Engineer: The target is a 4,5-dioxygenase from Pseudomonadota, possibly one domain of it: MKYHAHIYWTSKFEKEIALELRIPLHNNKCGLGKIHDTQVGPHTFPMYQVSFDDSNKNFVEAFLKTHRNGLSILLHQITKEGDLYDHTLGARWLGNELKLNLEIFEEE

The starting minibinder is: LAELLRRVSGFSREEQREFVALMDATFRFSNGGVLGGPEDFSIEDFFGLDVDDEDFDFEKLVRFFYHFASYNLGAARAAEITRSFIEEVRERNQ

Here is the predicted structure of the unmutated complex.
């Protein structure tokens, strides 16, 4: 099973917190996406993607739950249901839920 | 770390580029780096900074590098590596 986490920030202070998390996530076998300072895809806030799988899922989820420091994080599995499901009904938020642009998934 | 940051505060942009190149070489595993950073990211890209930006925050990238090195090797070794880069850049630009 494969999973994504999206770590968002809403201020320069939060951005620094989010960037620091890349160190332990990388060191615990996560794939890290590019840093997106503008909207990309459904993500209306700046963020980066974290990729992980069943081998480290328990660590990653526990780590993010404990160390998010007030950041909003979207957690979801990559499923055959598709991106709309994965980002909505199949998703879980840590912290404040942020609005997504879901219209892009209507054509996928 | 504060002492190390004071030592680099007067670096020209060219000296900053040289320092970033040393950090990047140590950061990337494929260049013989001891930090085990990902091969597909430069240190700049990993932390979302660009030495060629007019508002490039050199001190911030040095802090991120130091934290990464401290996490992987401990603070003493991170400081030792950072000091060696300062010395190398100064020697090249005498």
């Amino acid at each position: 099973m494969k999973y994504h986490a999206h770590i968002y920030w809403t201020s320069k202070f939060e951005k620094e917190i989010a960037l620091e998390l890349r160190i332990p996530l990388h060191n615990n076998k996560c794939g890290l996406g590019k840093i997106h300072d503008t909207q990309v895809g459904p993500h209306t806030f700046p963020m980066y993607q974290v990729s992980f799988d069943d081998s480290n899922k328990n660590f990653v989820e526990a780590f993010l739950k404990t160390h998010r420091n007030g950041l909003s994080i979207l957690l979801h599995q990559i499923t055959k249901e598709g991106d709309l499901y994965d980002h909505t009904l199949g998703a879980r938020w840590l912290g404040n839920e942020l609005k997504l642009n879901l219209e892009i998934f209507e054509e996928e | 770390l504060a002492e190390l940051l004071r030592r680099v505060s007067g670096f020209s942009r060219e000296e900053q580029r040289e320092f970033v190149a040393l950090m990047d070489a140590t950061f990337r595993f494929s260049n013989g780096g001891v930090l085990g950073g990902p091969e597909d990211f430069s240190i700049e890209d990993f932390f979302g900074l660009d030495v060629d930006d007019e508002d490039f925050d050199f001190e911030k990238l040095v802090r991120f590098f130091y934290h990464f090195a401290s996490y992987n090797l401990g603070a003493a070794r991170a400081a030792e590596i950072t000091r060696s880069f300062i010395e190398e850049v100064r020697e090249r630009n005498q």

Analyst: All structures and outcomes here are predicted, and none is measured.

Engineer: The first variant combines P38->Q and F41->Q in a binder loop, where P38 rests on target H26 and F41 on target L32 and K34. Is it a better binder than the start?

Analyst: No, it is predicted to be far poorer, with no reliable bound arrangement. Losing two nonpolar contacts may be responsible, but the mutations cannot be judged separately.

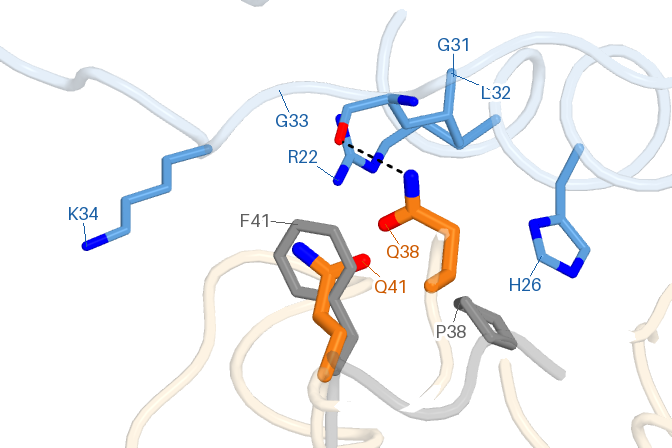
Binder F41->Q and P38->Q near target H26, L32 and K34, with old side chains gray, new ones orange and target residues blue. Throughout, dashed lines are the polar contacts of just the one model drawn; some don't hold up in repeat predictions, and the text doesn't count them.

Engineer: S30->V changes a helix 2 residue with no steady target contact, while F41->E replaces the ring lying against target L32 and K34. Does the pair improve complementarity?

Analyst: Yes, predicted binding improves, making this the running best. Neither new side chain holds a target contact. Binder G36 and P38 lose their grip on target H26, while binder N31 gains a hydrogen bond to it and binder L35 meets target N27. This rearrangement may explain the gain, though neither mutation alone can be credited.

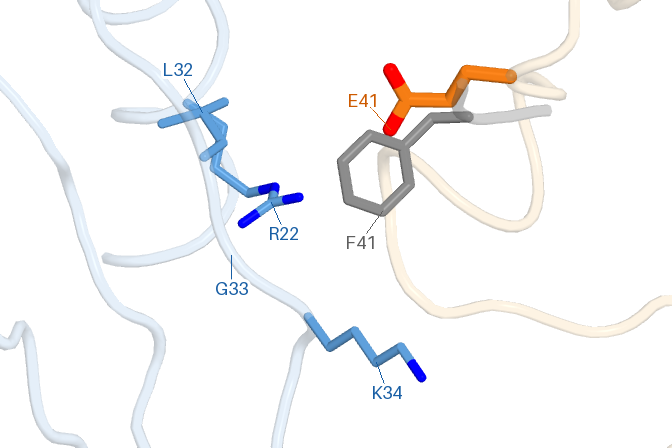
Binder F41->E near target R22, L32 and K34.

Engineer: In binder helix 4, F64 lies against target E16, L19 and E20, and N72 hydrogen-bonds to target N27. Do F64->I and N72->L together favor or disfavor binding?

Analyst: They strongly disfavor it in the prediction, leaving no credible complex. Leucine's side chain cannot form that hydrogen bond, and beta-branched isoleucine may fit the helix poorly. Either could matter.

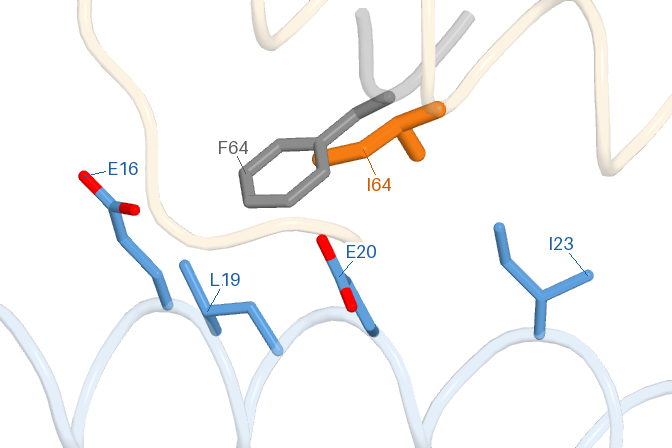
Binder F64->I near target E16, L19, E20 and I23.

Engineer: Is F64->L alone, replacing that same ring against target E16, L19 and E20, bad news for binding?

Analyst: No, the prediction is good news, and this becomes the running best. Binder L64 keeps target L19 and E20, and binder F47 now reaches L19 too. A smaller, helix-friendly hydrophobic residue may let its neighbor settle closer.

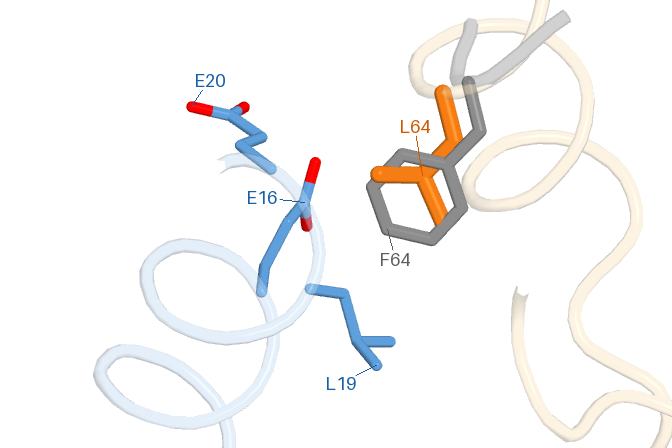
Binder F64->L near target E16, L19 and E20.

Engineer: Binder Y71, in helix 4, covers target I23, P24 and N27. Does Y71->Q weaken or strengthen binding?

Analyst: It weakens predicted binding. Glutamine only grazes those residues, and binder F47 loses target L19. This stretch of target helix seems to suit a broad ring.

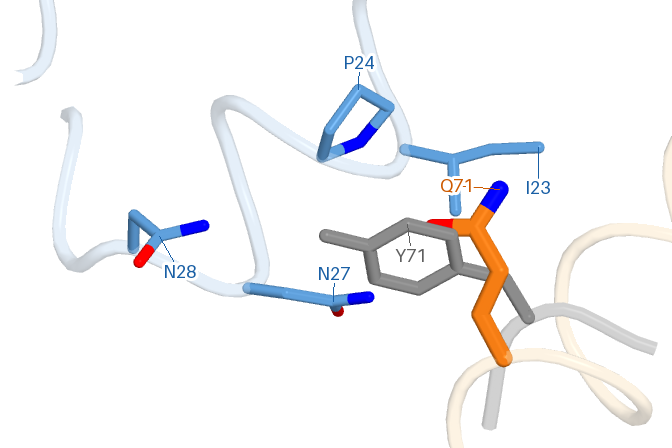
Binder Y71->Q near target I23, P24 and N27.

Engineer: If Y71->E replaced that ring over target I23, P24 and N27 instead, would binding suffer?

Analyst: Yes, it is expected to suffer. Glutamate retains only target I23, and binder F47 again loses target L19. Neutral and charged replacements both fall short, suggesting that the missing aromatic surface is the problem.

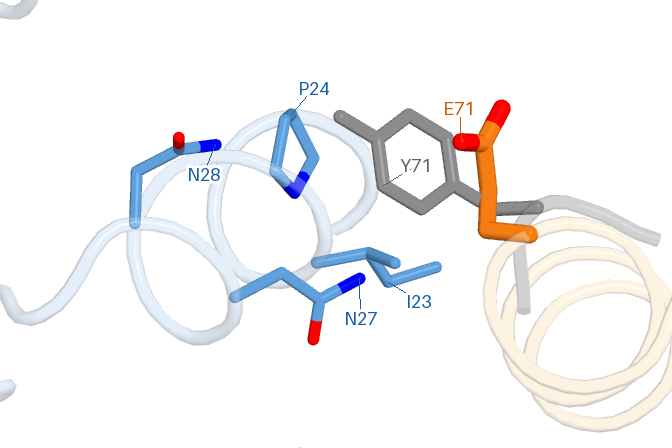
Binder Y71->E near target I23, P24 and N27.

Engineer: In binder helix 4, R63 forms a salt bridge with target E16, and L64 sits against target L19 and E20. Does a variant with R63->A and L64->P beat the running best?

Analyst: No, its computed binding is far poorer, and no dependable pose emerges. Alanine removes the charge pairing and proline tends to break helices, so both are plausible causes.

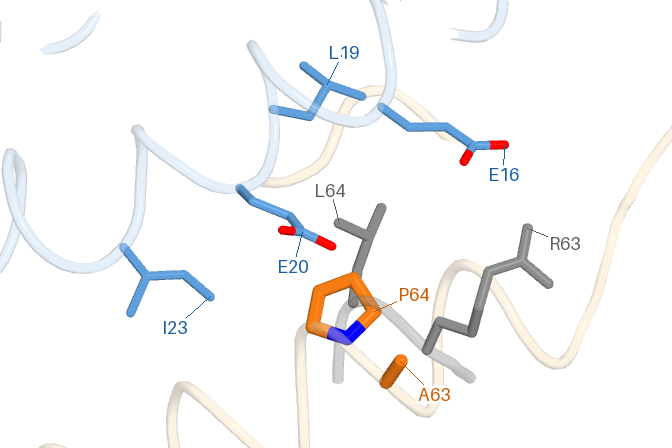
Binder L64->P and R63->A near target E16, L19 and E20.

Engineer: Binder G48, in a loop, brushes target I35, and binder K60, in helix 4, brushes target E16. Do G48->I and K60->D improve the fit?

Analyst: No, modelled binding worsens greatly, and the binder's placement becomes uncertain. Isoleucine could strain a loop that needs glycine's flexibility, or aspartate could repel target E16.

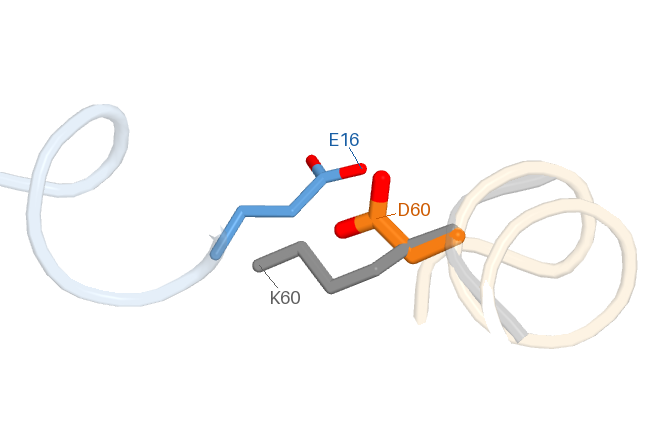
Binder K60->D near target E16, laid onto the earlier design's pose.

Engineer: Binder loop residue P38 only skims target H26 in the running best. Does P38->D favor or disfavor binding?

Analyst: Neither, by the prediction, so it is not carried forward. Aspartate finds no steady partner, while binder K60 settles against target E16. The proline apparently contributes little here.

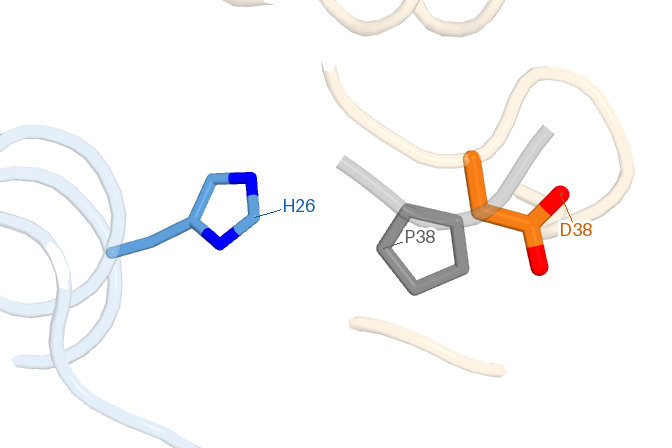
Binder P38->D near target H26.

Engineer: Binder F47, in helix 3, presses on target L19 and I23, while binder R63 pairs with target E16. Are F47->L and R63->P bad news?

Analyst: Yes, very bad news for predicted binding, with no convincing complex. A smaller hydrophobic side chain, a lost salt bridge and a proline within helix 4 could each contribute.

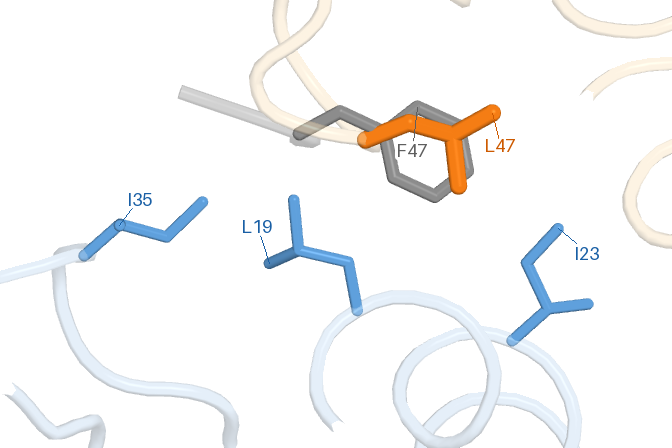
Binder F47->L near target L19, I23 and I35.

Engineer: Does F47->Y alone, at that contact with target L19 and I23, weaken or strengthen binding?

Analyst: It sharply weakens predicted binding, and no trustworthy pose remains. Tyrosine adds only a hydroxyl, so this nonpolar patch probably lacks the room or the hydrogen-bond partner to accommodate it.

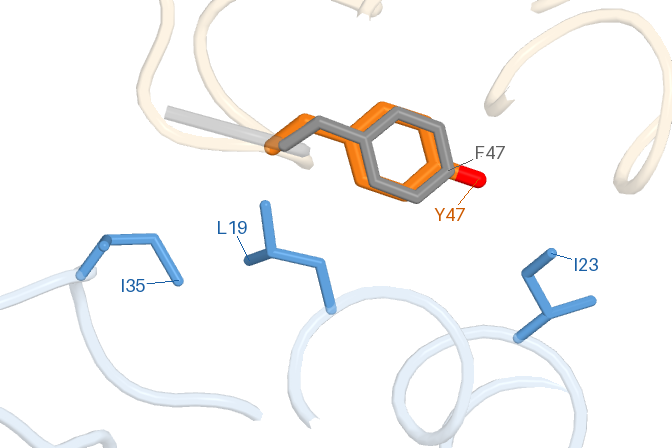
Binder F47->Y near target L19, I23 and I35.

Engineer: Binder loop residue G37 hardly reaches target H26. Would binding suffer with G37->F?

Analyst: No, it is predicted to improve, and this becomes the running best. The new ring lies against target H26, N27 and K29, probably covering surface that glycine, with no side chain, leaves exposed.

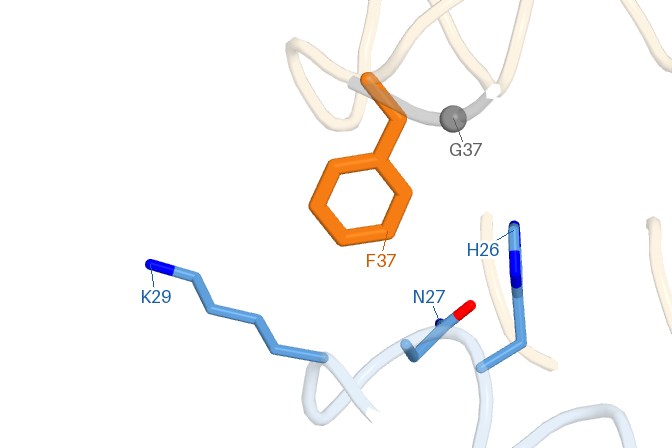
Binder G37->F near target H26, N27 and K29.

Engineer: Binder F68, in helix 4, leans on target I23. Is the F68->Y variant a better binder than the running best?

Analyst: No, it is modelled as poorer. Tyrosine keeps target I23, and binder F46 and R63 gain packing against target I23 and E16, respectively. However, binder L35 loses target N27 and binder F37 loses target K29. Accommodating the hydroxyl may shift the binder away from that edge.

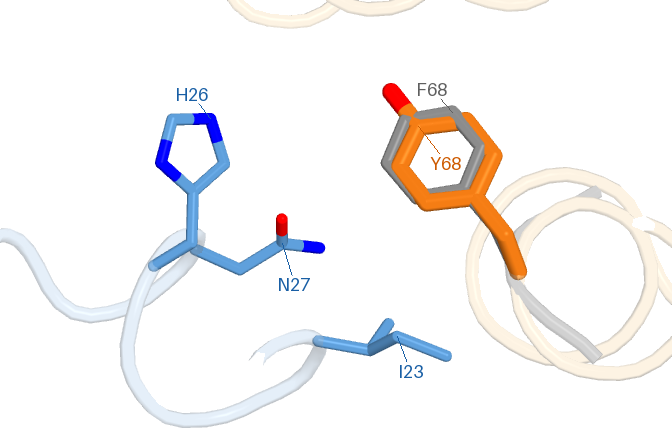
Binder F68->Y near target I23, H26 and N27.

Engineer: Binder L64 contacts target L19 and E20, and binder F68 contacts target I23. Does combining L64->K with F68->Y improve complementarity?

Analyst: No, computed binding worsens severely, without a reliable pose. F68->Y alone does less harm, so lysine seems to add to it, perhaps by burying a charge against target L19, despite the acidic residues nearby.

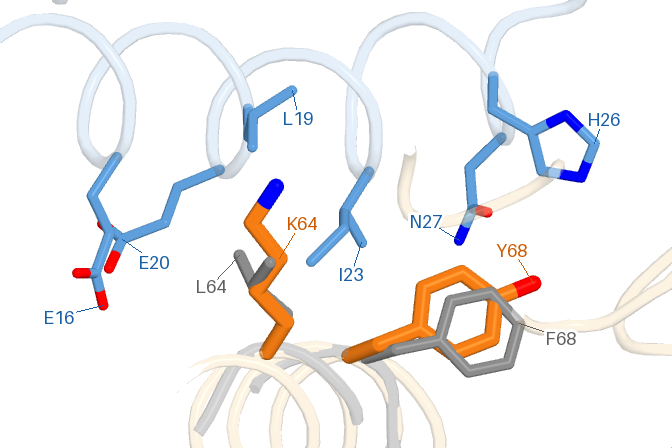
Binder F68->Y and L64->K near target L19, E20 and I23, laid onto the earlier design's pose.

Engineer: Binder E44, in helix 3, has no lasting target contact, and binder K60 just grazes target E16. Do E44->Q and K60->A favor or disfavor binding?

Analyst: They favor predicted binding and join the running best. Both positions stay about as uninvolved as before, but binder loop residue D57 gains a salt bridge with target K12. The altered charges may encourage that pairing, though neither mutation's share is isolated.

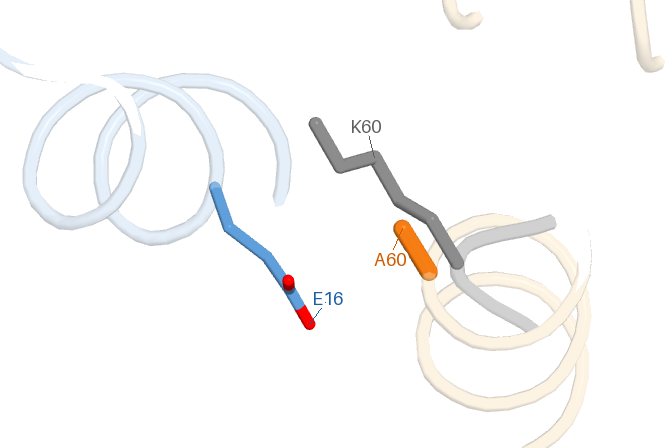
Binder K60->A near target E16.

Engineer: Binder H67, in helix 4, rests against target E20. Is H67->A bad news?

Analyst: It is predicted to be neither good nor bad, so histidine stays. Alanine only brushes target E20 and I23, suggesting that this ring is dispensable.

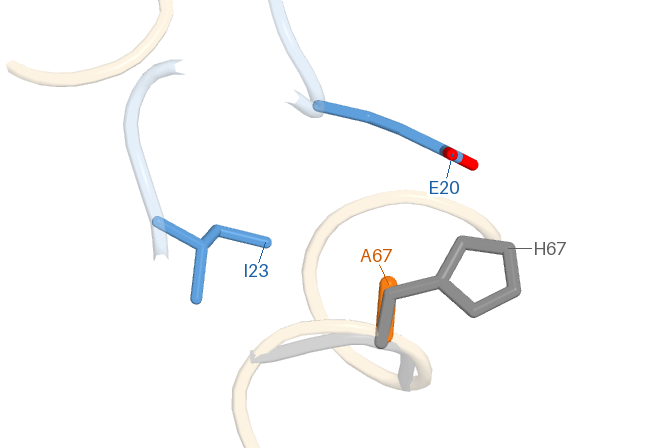
Binder H67->A near target E20 and I23.

Engineer: Binder A76, in helix 5, makes no steady target contact. Does A76->G weaken or strengthen binding?

Analyst: Neither; predicted binding is steady, and the running best is unchanged. Glycine also finds no partner, as expected away from the interface.

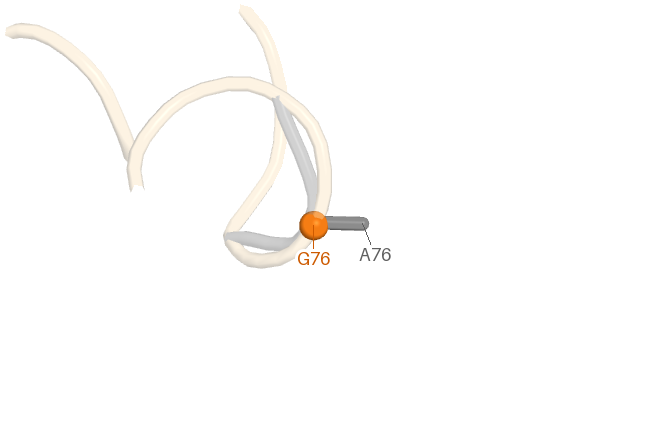
Binder A76->G, with no target residue close enough to draw.

Engineer: Which design is best overall?

Analyst: The one carrying S30->V, G37->F, F41->E, E44->Q, K60->A and F64->L, which is predicted to bind far better than the start: LAELLRRVSGFSREEQREFVALMDATFRFVNGGVLGFPEDESIQDFFGLDVDDEDFDFEALVRLFYHFASYNLGAARAAEITRSFIEEVRERNQ

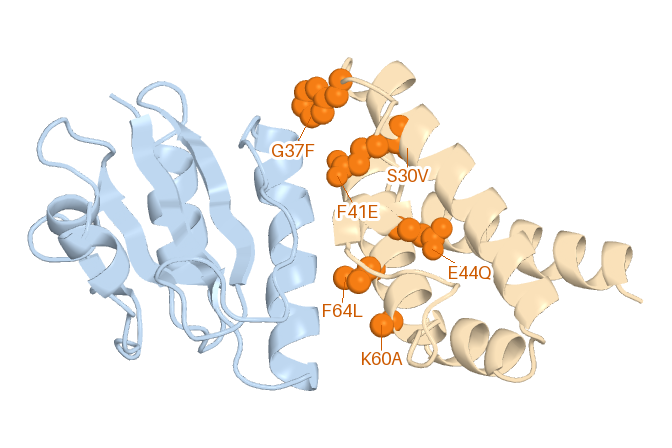
The whole final complex, with the target pale blue, the binder pale orange and side chains that differ from the start as orange spheres.

Engineer: What does this target want from a binder?

Analyst: The predictions favor hydrophobic cover over target L19, I23 and P24. On the binder, that means phenylalanine at 47 and 68, leucine at 64 and tyrosine at 71. Phenylalanine at 37 extends the cover to target H26, N27 and K29. Binder F46, never varied, lies against target R22, H26 and L32 and makes a backbone hydrogen bond to R22.

Around this core, the modelled complex pairs binder D57 with target K12 and binder R63 with target E16, while binder N31 and N72 hydrogen-bond to target H26 and N27, respectively. These look worth keeping, though no variant tests one alone. Binder positions 38, 67 and 76 tolerate the substitutions tried.

The predictions argue against adding a hydroxyl at binder 47 or 68, swapping the ring at 71 for a flexible polar side chain, or placing lysine at 64. Prolines in helix 4, bulk at 48 and an acid at 60 also look risky, although that evidence comes only from paired mutations.